The target is a bacterial thioredoxin.

Target sequence: MVLKFTDANFEDEVINSDMPVLVDFWAEWCGPCRMIAPIIERLAIDYLGQVKVGKLNVDENRETAIALGIMSIPTVMIFKDGKVLDTIIGYQPENVFREKIEKALKK

Starting nanobody (VHH), numbered sequentially along the chain: QVQLQESGGGLVQAGGSLRLSCAASGSGSIIMSAGWYRQAPGKQRELVAVITLKGTRYADSVKGRFTISRDNAKNTVYLQMDSLRPEDTAVYYCNALVDHPIAAYYWGQGTQVTVSS

Computed backbone of the complex, before any changes:
């Protein structure tokens, strides 16, 4: 399932995670954000137990987005060991996300 | 090219009022959400107020004294600051999430607010 990340839980759920975390930064009014939502849902299923997958609404959670330097949405970041490993900006096809996840898993 | 222009800052005595404005330029640009932030000398920038499609939020230190609002026709966000105190002295920055045609964050240049005793 796609987790809900917030300003309140980001450190515990993302930074302190013992596995890689994929975070989808989005807003309800963002058309391209809705275009990648099915991709994010599929990744959450396919990588269950290997990668934590969630999304953060940037209208509701501006402090995290600003602190991370999010310049535009959609943006997807992959975290490993509390650090940003990769960033995907804008709409991209599903294989781009999978390639970066596989890199984070180092396989 | 989208730009945010803040205005309305200045020097005011304690207990006074100011209204800050943050206007987005650029044909077709639309402010979707915005926040006012402030930074006093030697301090980190802090959130003051936020306006989104779902409503408004305020820092505890300004609740009841400051009001954030928007005028969609003017593509402008306002911060009405009443009952000003010397500790409100800071540079105030507007941050807006603007849809044009890529949704992106923009920061204004900042406007100084100085509240004297």
């Amino acid at each position: 399932m796609v987790l809900k990340f917030t300003d309140a839980n980001f450190e515990d759920e993302v930074i302190n995670s013992d596995m890689p975390v994929l975070v989808d930064f989005w807003a309800e009014w963002c058309g391209p954000c809705r275009m990648i939502a099915p991709i994010i849902e599929r990744l959450a299923i396919d990588y269950l137990g290997q990668v934590k997958v969630g999304k953060l609404n940037v209208d509701e959670n501006r402090e995290t987005a600003i602190a991370l330097g999010i310049m535009s949405i959609p943006t997807v970041m992959i975290f490993k060991d509390g650090k940003v490993l990769d960033t995907i900006i804008g709409y991209q096809p599903e294989n781009v996300f999978r390639e970066k996840i596989e890199k984070a898993l180092k396989k | 090219q989208v730009q945010l222009q803040e205005s309305g800052g200045g020097l005011v005595q304690a207990g006074g009022s100011l209204r800050l404005s943050c206007a987005a330029s650029g044909s077709g640009s639309i402010i979707m959400s915005a926040g006012w932030y402030r930074q006093a000398p030697g301090k980190q920038r802090e959130l003051v107020a936020v306006i989104t499609l779902k409503g408004t939020r305020y820092a505890d230190s300004v609740k009841g004294r400051f009001t954030i609002s928007r005028d969609n026709a003017k593509n402008t966000v306002y911060l009405q600051m009443d009952s000003l105190r010397p500790e409100d002295t800071a540079v105030y920055y507007c941050n807006a999430l603007v849809d044009h045609p890529i949704a992106a964050y923009y920061w204004g240049q900042g406007t100084q607010v100085t509240v004297s005793s």

All structures and binding outcomes described here are computed predictions, and none has been measured.

## Step 1: Met32 and Lys54

The binder receives two substitutions, Met32 to His in CDR1 and Lys54 to Gly in CDR2. Met32 rests against the target's Trp29, while Lys54 forms salt bridges with its Glu28 and Glu60. Computed against the baseline, here the starting design, the pair is strongly negative for binding. No reliable complex emerges. Glycine cannot pair with the acidic loop residues, and histidine may fit the tryptophan less readily than flexible methionine. The baseline stands.

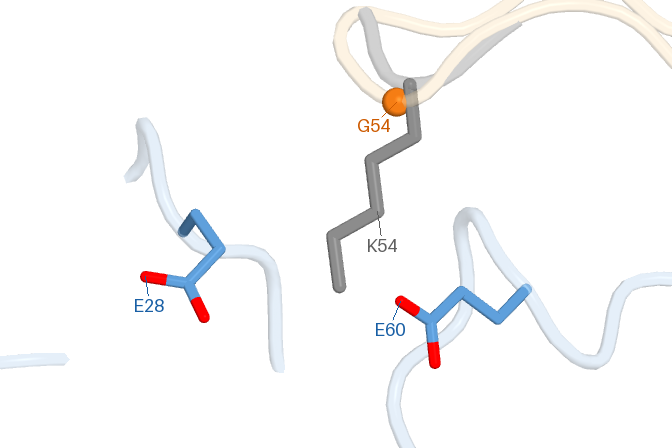
Lys54 to Gly beside the target's Glu28 and Glu60, with the old side chain gray, the new residue orange and target residues blue. These views use one predicted model apiece and draw its polar contacts as dashes; only those that persist from model to model count as bonds in the text.

## Step 2: Ala34 and Asn95

Ala34 to Tyr in CDR1 accompanies Asn95 to Tyr in CDR3. Ala34 grazes the target's helical Arg62, to which Asn95 is hydrogen-bonded. The variant is predicted to bind far less tightly than the baseline. Its placement is uncertain, perhaps because two aromatic rings crowd the space around the arginine. Neither substitution is kept.

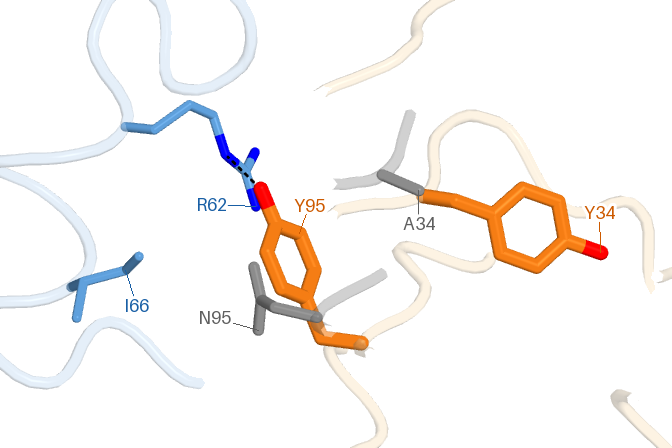
Asn95 to Tyr and Ala34 to Tyr, with the target's Arg62 and Ile66.

## Step 3: Ala34 and Val50

Ala34 to Gly removes a methyl group near the target's Arg62, and Val50 to Lys replaces a CDR2 side chain lying against that same residue. Judged against the baseline, the variant's predicted hold is much looser. It finds no dependable binding position. Repulsion between lysine and arginine is plausible, although the glycine could also unsettle the binder. The pair is discarded.

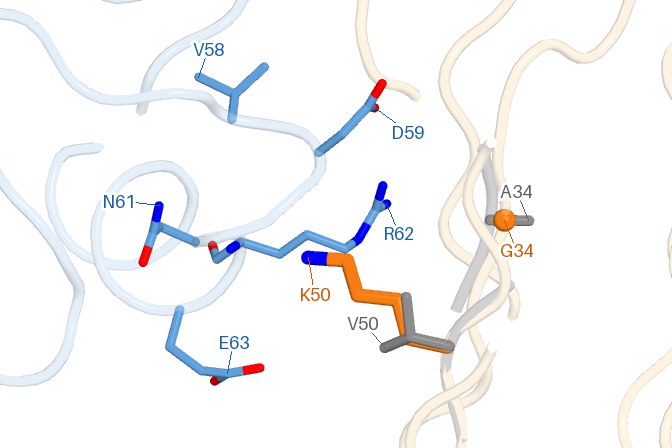
Val50 to Lys and Ala34 to Gly, laid onto the earlier design's pose near the target's Asp59, Arg62 and Glu63.

## Step 4: Gly35 and Leu53

Gly35 to Ser alters a CDR1 residue in slight contact with the target's Arg62, while Leu53 to Phe alters a CDR2 residue resting on its Trp29. With these substitutions, the modeled hold loosens sharply. The complex is too uncertain for contacts to be assigned. Both residues grow, so a lack of room at either site could be responsible. The baseline is unchanged.

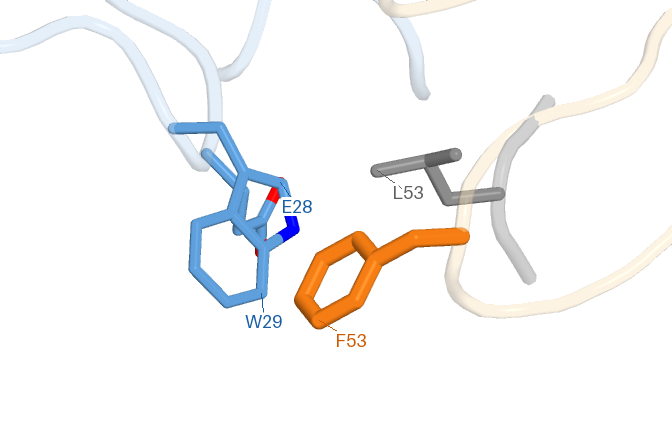
Leu53 to Phe, with the target's Glu28 and Trp29.

## Step 5: Thr52 and Ala103

Thr52 to Lys is paired with Ala103 to Tyr. In CDR2, Thr52 meets the target's Asp59. In CDR3, Ala103 sits against the target's Trp29 and Ile73 and shares a backbone hydrogen bond with the latter. The computed effect on binding, relative to the baseline, is heavily negative. No credible arrangement results. Lysine could in principle complement Asp59, but it may be too long, and tyrosine may force the paired backbones apart. Both are dropped.

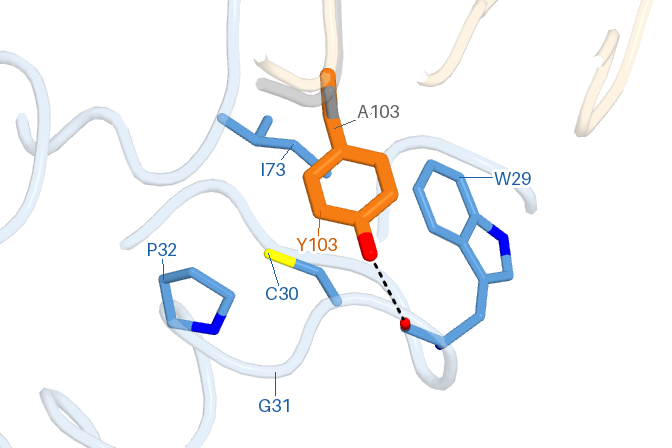
Ala103 to Tyr, with the target's Trp29, Pro32 and Ile73.

## Step 6: Asn95 and Leu97

CDR3 takes Asn95 to Glu and Leu97 to Tyr. Asn95 hydrogen-bonds to the target's Arg62, and Leu97 makes nonpolar contact with its Trp29. This complex is expected to bind much less tightly than the baseline. Its geometry is unresolved. Glutamate has a suitable charge for arginine, so its extra length or the bulk of tyrosine is the likelier difficulty. Neither is retained.

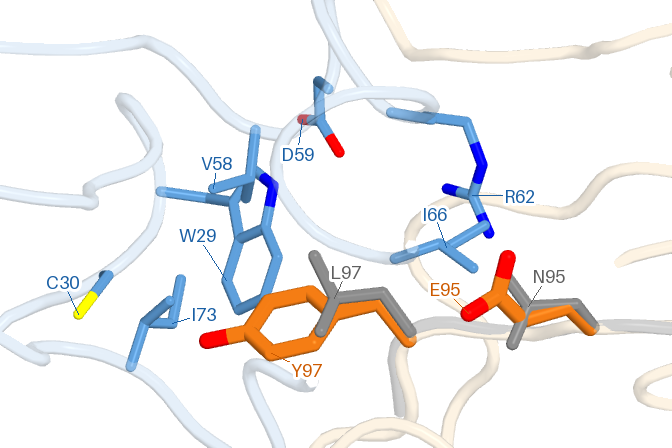
Leu97 to Tyr and Asn95 to Glu, laid onto the earlier design's pose beside the target's Trp29, Arg62 and Ile66.

## Step 7: Ala103 and Tyr105

Ala103 to Gly and Tyr105 to Phe each trim a CDR3 side chain. Ala103 touches the target's Trp29 and Ile73, and Tyr105 lies among its Val58, Ile70 and Met71. Their backbones bond to Ile73 and Met71, respectively. Compared with the baseline, the predicted hold is much firmer.

Both backbone bonds survive, although Gly103 gives up the alanine's packing. Phe105 stays against Val58 and Ile70 and trades packing with Met71 for contact with Ala65. Removing the hydroxyl probably suits this nonpolar patch, and glycine may let the loop settle, but their contributions cannot be separated. This variant becomes the baseline.

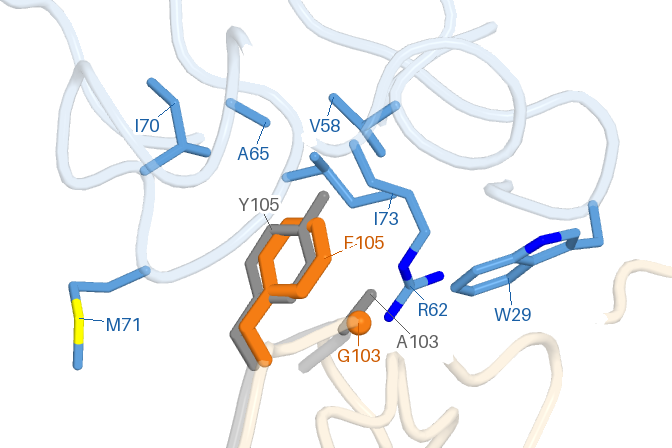
Tyr105 to Phe and Ala103 to Gly, with the target's Trp29, Val58, Ala65, Ile70, Met71 and Ile73.

## Step 8: Arg57 and Asp99

Arg57 to Lys changes a CDR2 residue that brushes the target's Glu60, and Asp99 to Pro changes a CDR3 residue adjoining its Trp29. With this pair, the predicted hold slackens considerably. Pro99 still meets Trp29, but Lys57 has no lasting contact, and the binder's framework Tyr37 loses its hydrogen bond to the target's Glu63. Lysine may be a poor replacement for arginine's broader hydrogen-bonding group, though the contacts hardly explain so large a loss. The baseline remains.

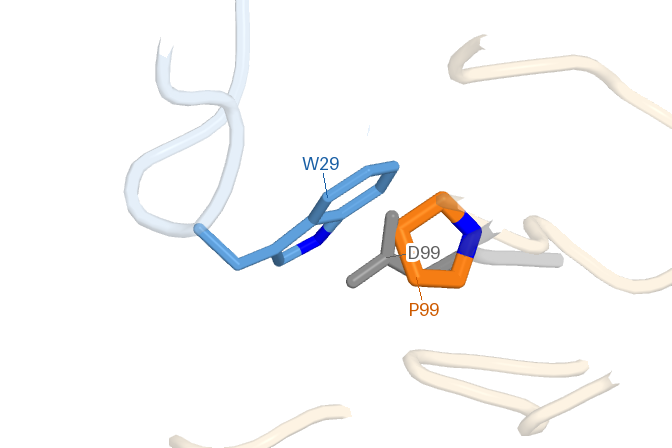
Asp99 to Pro beside the target's Trp29.

## Step 9: Met32 and Asp99

Met32 to Glu and Asp99 to Asn affect two binder residues that lie against the target's Trp29. Set against the baseline, the computed result is strongly unfavorable for binding. Both replacements still touch Trp29, while the bond from the binder's Tyr37 to the target's Glu63 disappears. Glutamate probably suits the indole surface less well than methionine, particularly with the target's acidic Glu28 nearby. The pair is set aside.

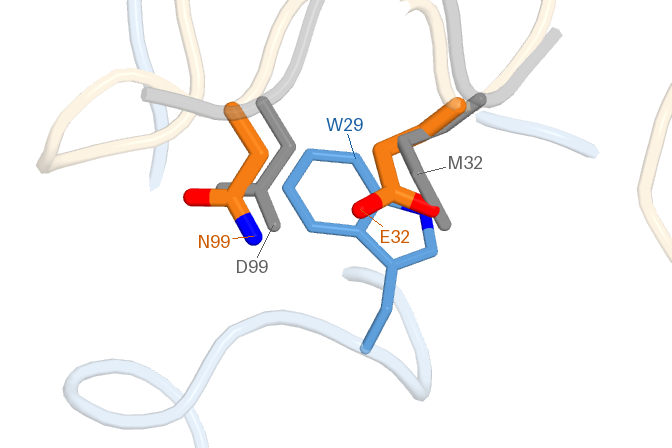
Met32 to Glu and Asp99 to Asn around the target's Trp29.

## Step 10: Gly35 and Leu97

Gly35 to Asn is combined with Leu97 to Arg. Gly35 lies at the edge of the target's Arg62, and Leu97 rests on its Trp29. The variant is modeled as binding far more weakly than the baseline. No trustworthy complex forms. As in steps 4 and 6, these sites may lack room for larger residues, and arginine also brings charge into a nonpolar contact. Neither goes forward.

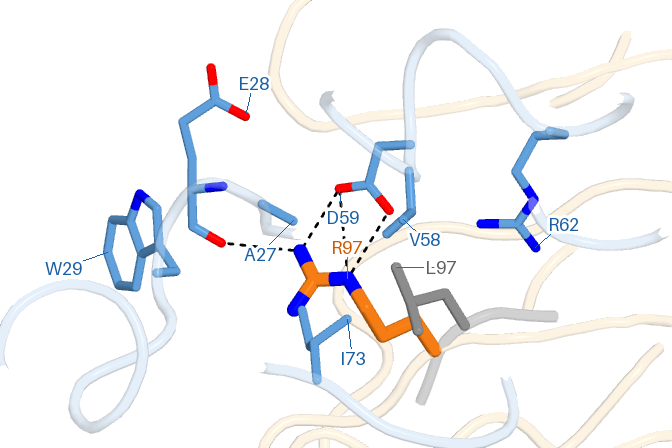
Leu97 to Arg, with the target's Trp29, Val58, Asp59 and Arg62.

## Step 11: Lys54 and Asp99

Lys54 to Ser replaces the binder's salt-bridge partner for the target's Glu28 and Glu60, while Asp99 to Thr replaces a neighbor of its Trp29. Relative to the baseline, the expected hold is much looser. Thr99 preserves the tryptophan contact, but Ser54 no longer engages the target consistently. Together with step 1, this suggests that the acidic pair needs a long, positively charged partner. The baseline is kept.

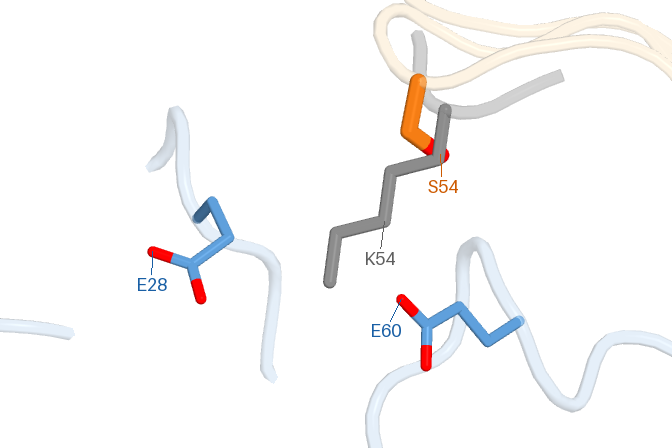
Lys54 to Ser, with the target's Glu28 and Glu60.

## Step 12: Ser33 and Gly35

CDR1 receives Ser33 to Gly and Gly35 to Tyr. Ser33 hydrogen-bonds to the target's Asp59 and Arg62, the latter of which Gly35 just reaches. With these changes, the computed hold weakens greatly. The binder cannot be placed with any assurance. Glycine lacks the serine hydroxyl, and tyrosine probably overfills position 35, so either could disrupt this polar site. Both are rejected.

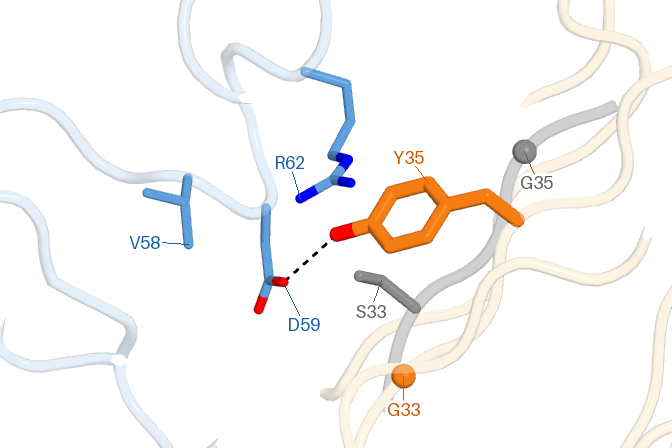
Gly35 to Tyr and Ser33 to Gly, with the target's Val58, Asp59 and Arg62.

## Step 13: Val50 and Asn95

Val50 to Glu and Asn95 to Leu both concern the target's Arg62, which Val50 leans on and Asn95 hydrogen-bonds. In the computed comparison with the baseline, the pair is markedly negative for binding.

Glu50 only skims the arginine. Leu95 keeps a backbone hydrogen bond to it and nestles against both it and the target's Ile66, but cannot hydrogen-bond through its side chain. The binder's Tyr37 and Lys54 also lose their links to the target's Glu63 and Glu28, respectively, though Lys54 gains packing against Glu60. The added packing apparently fails to repay the lost polar interactions, and the baseline stands.

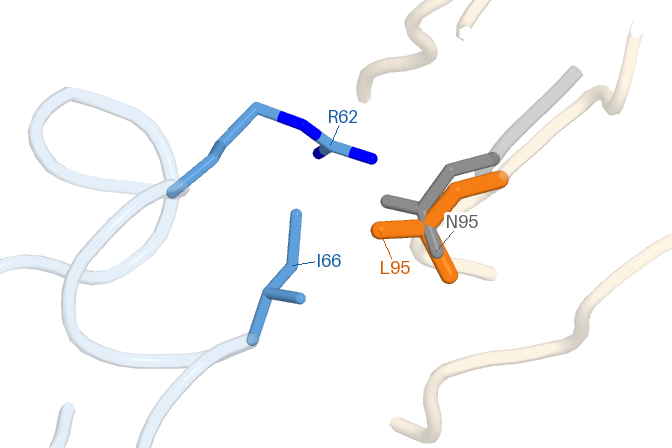
Asn95 to Leu, with the target's Arg62 and Ile66.

## Step 14: Ile102 and Ala104

Ile102 to Gly and Ala104 to Lys lie in CDR3 opposite the target's Ser72, which Ile102 touches lightly and Ala104 more fully. The resulting complex is predicted to bind more tightly than the baseline.

Gly102 passes close to the target's Trp29, Cys30, Pro32 and Ile73, and Lys104 brushes its Met71 and Ser72. The binder's Phe105 gains packing against Met71. Since the new residues make only light contacts, the benefit may come from better seating of the loop. Both enter the baseline.

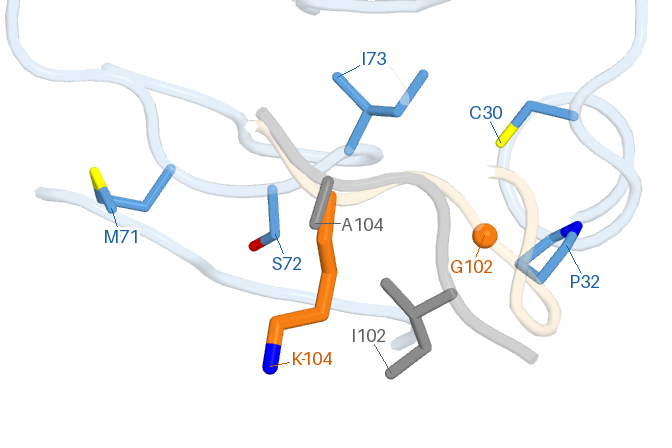
Ile102 to Gly and Ala104 to Lys, with the target's Cys30, Pro32, Met71, Ser72 and Ile73.

## Step 15: Ser33 and Phe105

Ser33 to Thr is paired with Phe105 to Tyr. Ser33 hydrogen-bonds to the target's Asp59 and Arg62. Phe105 contacts its Val58, Ala65, Ile70 and Met71, with a backbone bond to Met71. Judged against the baseline, the modeled hold is far looser.

Thr33 loses the hydrogen bonds, and Tyr105 keeps the backbone bond but loses packing with Val58 and Ala65. A new bond from the binder's Tyr37 to Arg62 does not compensate. An extra methyl and an extra hydroxyl may each disturb a close fit. Neither is adopted.

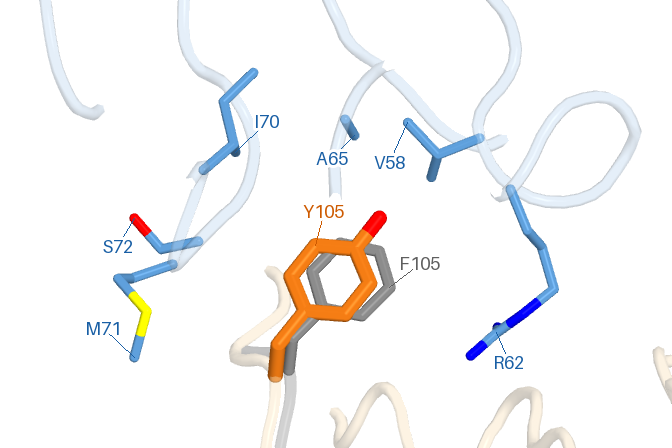
Phe105 to Tyr, with the target's Val58, Ala65, Ile70 and Met71.

## Step 16: Asn95 and Asp99

CDR3 takes Asn95 to Asp and Asp99 to Pro. Asn95 is hydrogen-bonded to the target's Arg62, and Asp99 lies against its Trp29. With this pair, the predicted hold tightens.

Asp95 forms a salt bridge with Arg62, and Pro99 maintains the Trp29 contact. Elsewhere in the binder, Tyr37 bonds to Arg62, Leu47 meets the target's Glu63, and Arg57 bonds to the backbone of its Glu60. Aspartate plausibly helps by adding a complementary charge without adding length. Proline also appears in the unfavorable step 8, so its own effect is uncertain. Both join the baseline.

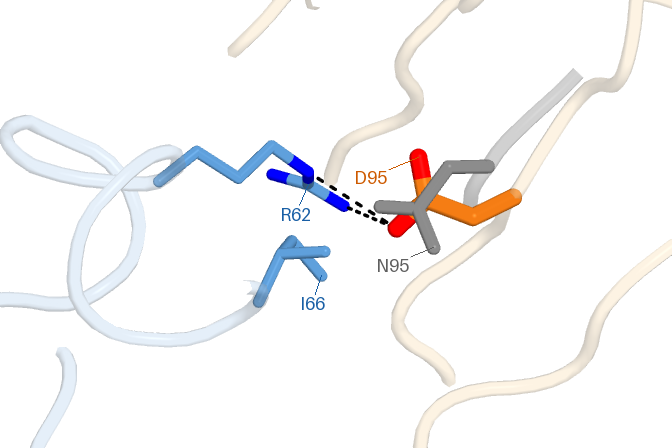
Asn95 to Asp, with the target's Arg62 and Ile66.

## Step 17: Asp95 and Gly102

Asp95 to Asn removes the charge paired with the target's Arg62, while Gly102 to Arg enlarges a residue lightly touching its Trp29, Cys30, Pro32 and Ile73. Computed against the baseline, the change is strongly negative for binding. Asn95 offers a hydrogen bond in place of the salt bridge, Arg102 rests on Ile73, and the binder's Phe105 loses contact with the target's Ile66. Weaker charge pairing and a displaced loop could both contribute. The baseline is retained.

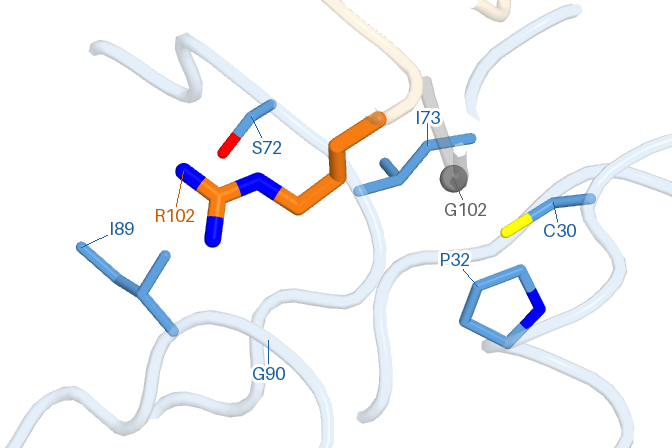
Gly102 to Arg, with the target's Cys30, Pro32, Ser72 and Ile73.

## The resulting design

The best design is that of step 16, which carries Asn95 to Asp, Asp99 to Pro, Ile102 to Gly, Ala103 to Gly, Ala104 to Lys and Tyr105 to Phe, all in CDR3. Its interface is confidently modeled, and it is predicted to bind far more tightly than the starting nanobody.

Final sequence: QVQLQESGGGLVQAGGSLRLSCAASGSGSIIMSAGWYRQAPGKQRELVAVITLKGTRYADSVKGRFTISRDNAKNTVYLQMDSLRPEDTAVYYCDALVPHPGGKFYWGQGTQVTVSS

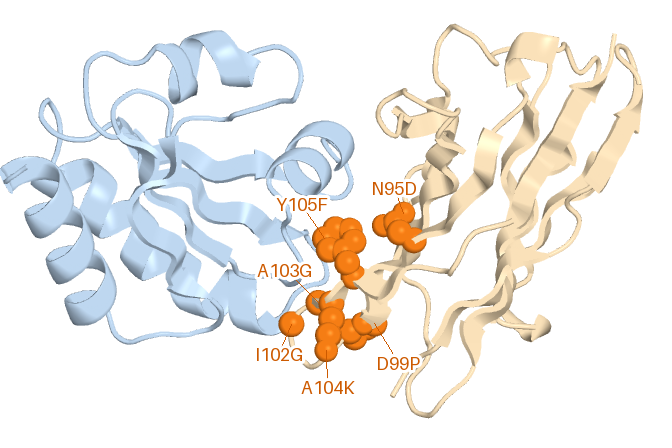
The final complex, with the target pale blue, the binder pale orange and side chains that differ from the start as orange spheres.

Because every substitution is tested in a pair, the preferences at single positions remain inferences. Around the target's Arg62, the predictions favor a short acidic side chain at binder position 95, a compact nonpolar one at 50 and a small hydroxyl at 33, supported by Tyr37. The target's acidic loops are best matched by Lys54, bridging Glu28 and Glu60, and by Arg57, bonding to the backbone of Asp59 and Glu60.

The target's Trp29 is favorably covered by the binder's nonpolar Met32, Leu97 and Pro99. Its patch of Val58, Ile66, Ile70 and Met71 suits an aromatic ring without a hydroxyl at binder position 105, with Trp107 also resting on Ile66. Glycines at binder positions 102 and 103 appear to let CDR3 lie close while preserving backbone bonds to the target's Met71 and Ile73.

The predictions weigh against added bulk at binder positions 34, 35, 102 and 103, against charge at 32, 50 and 97, and against losing the lysine at 54 or the serine at 33.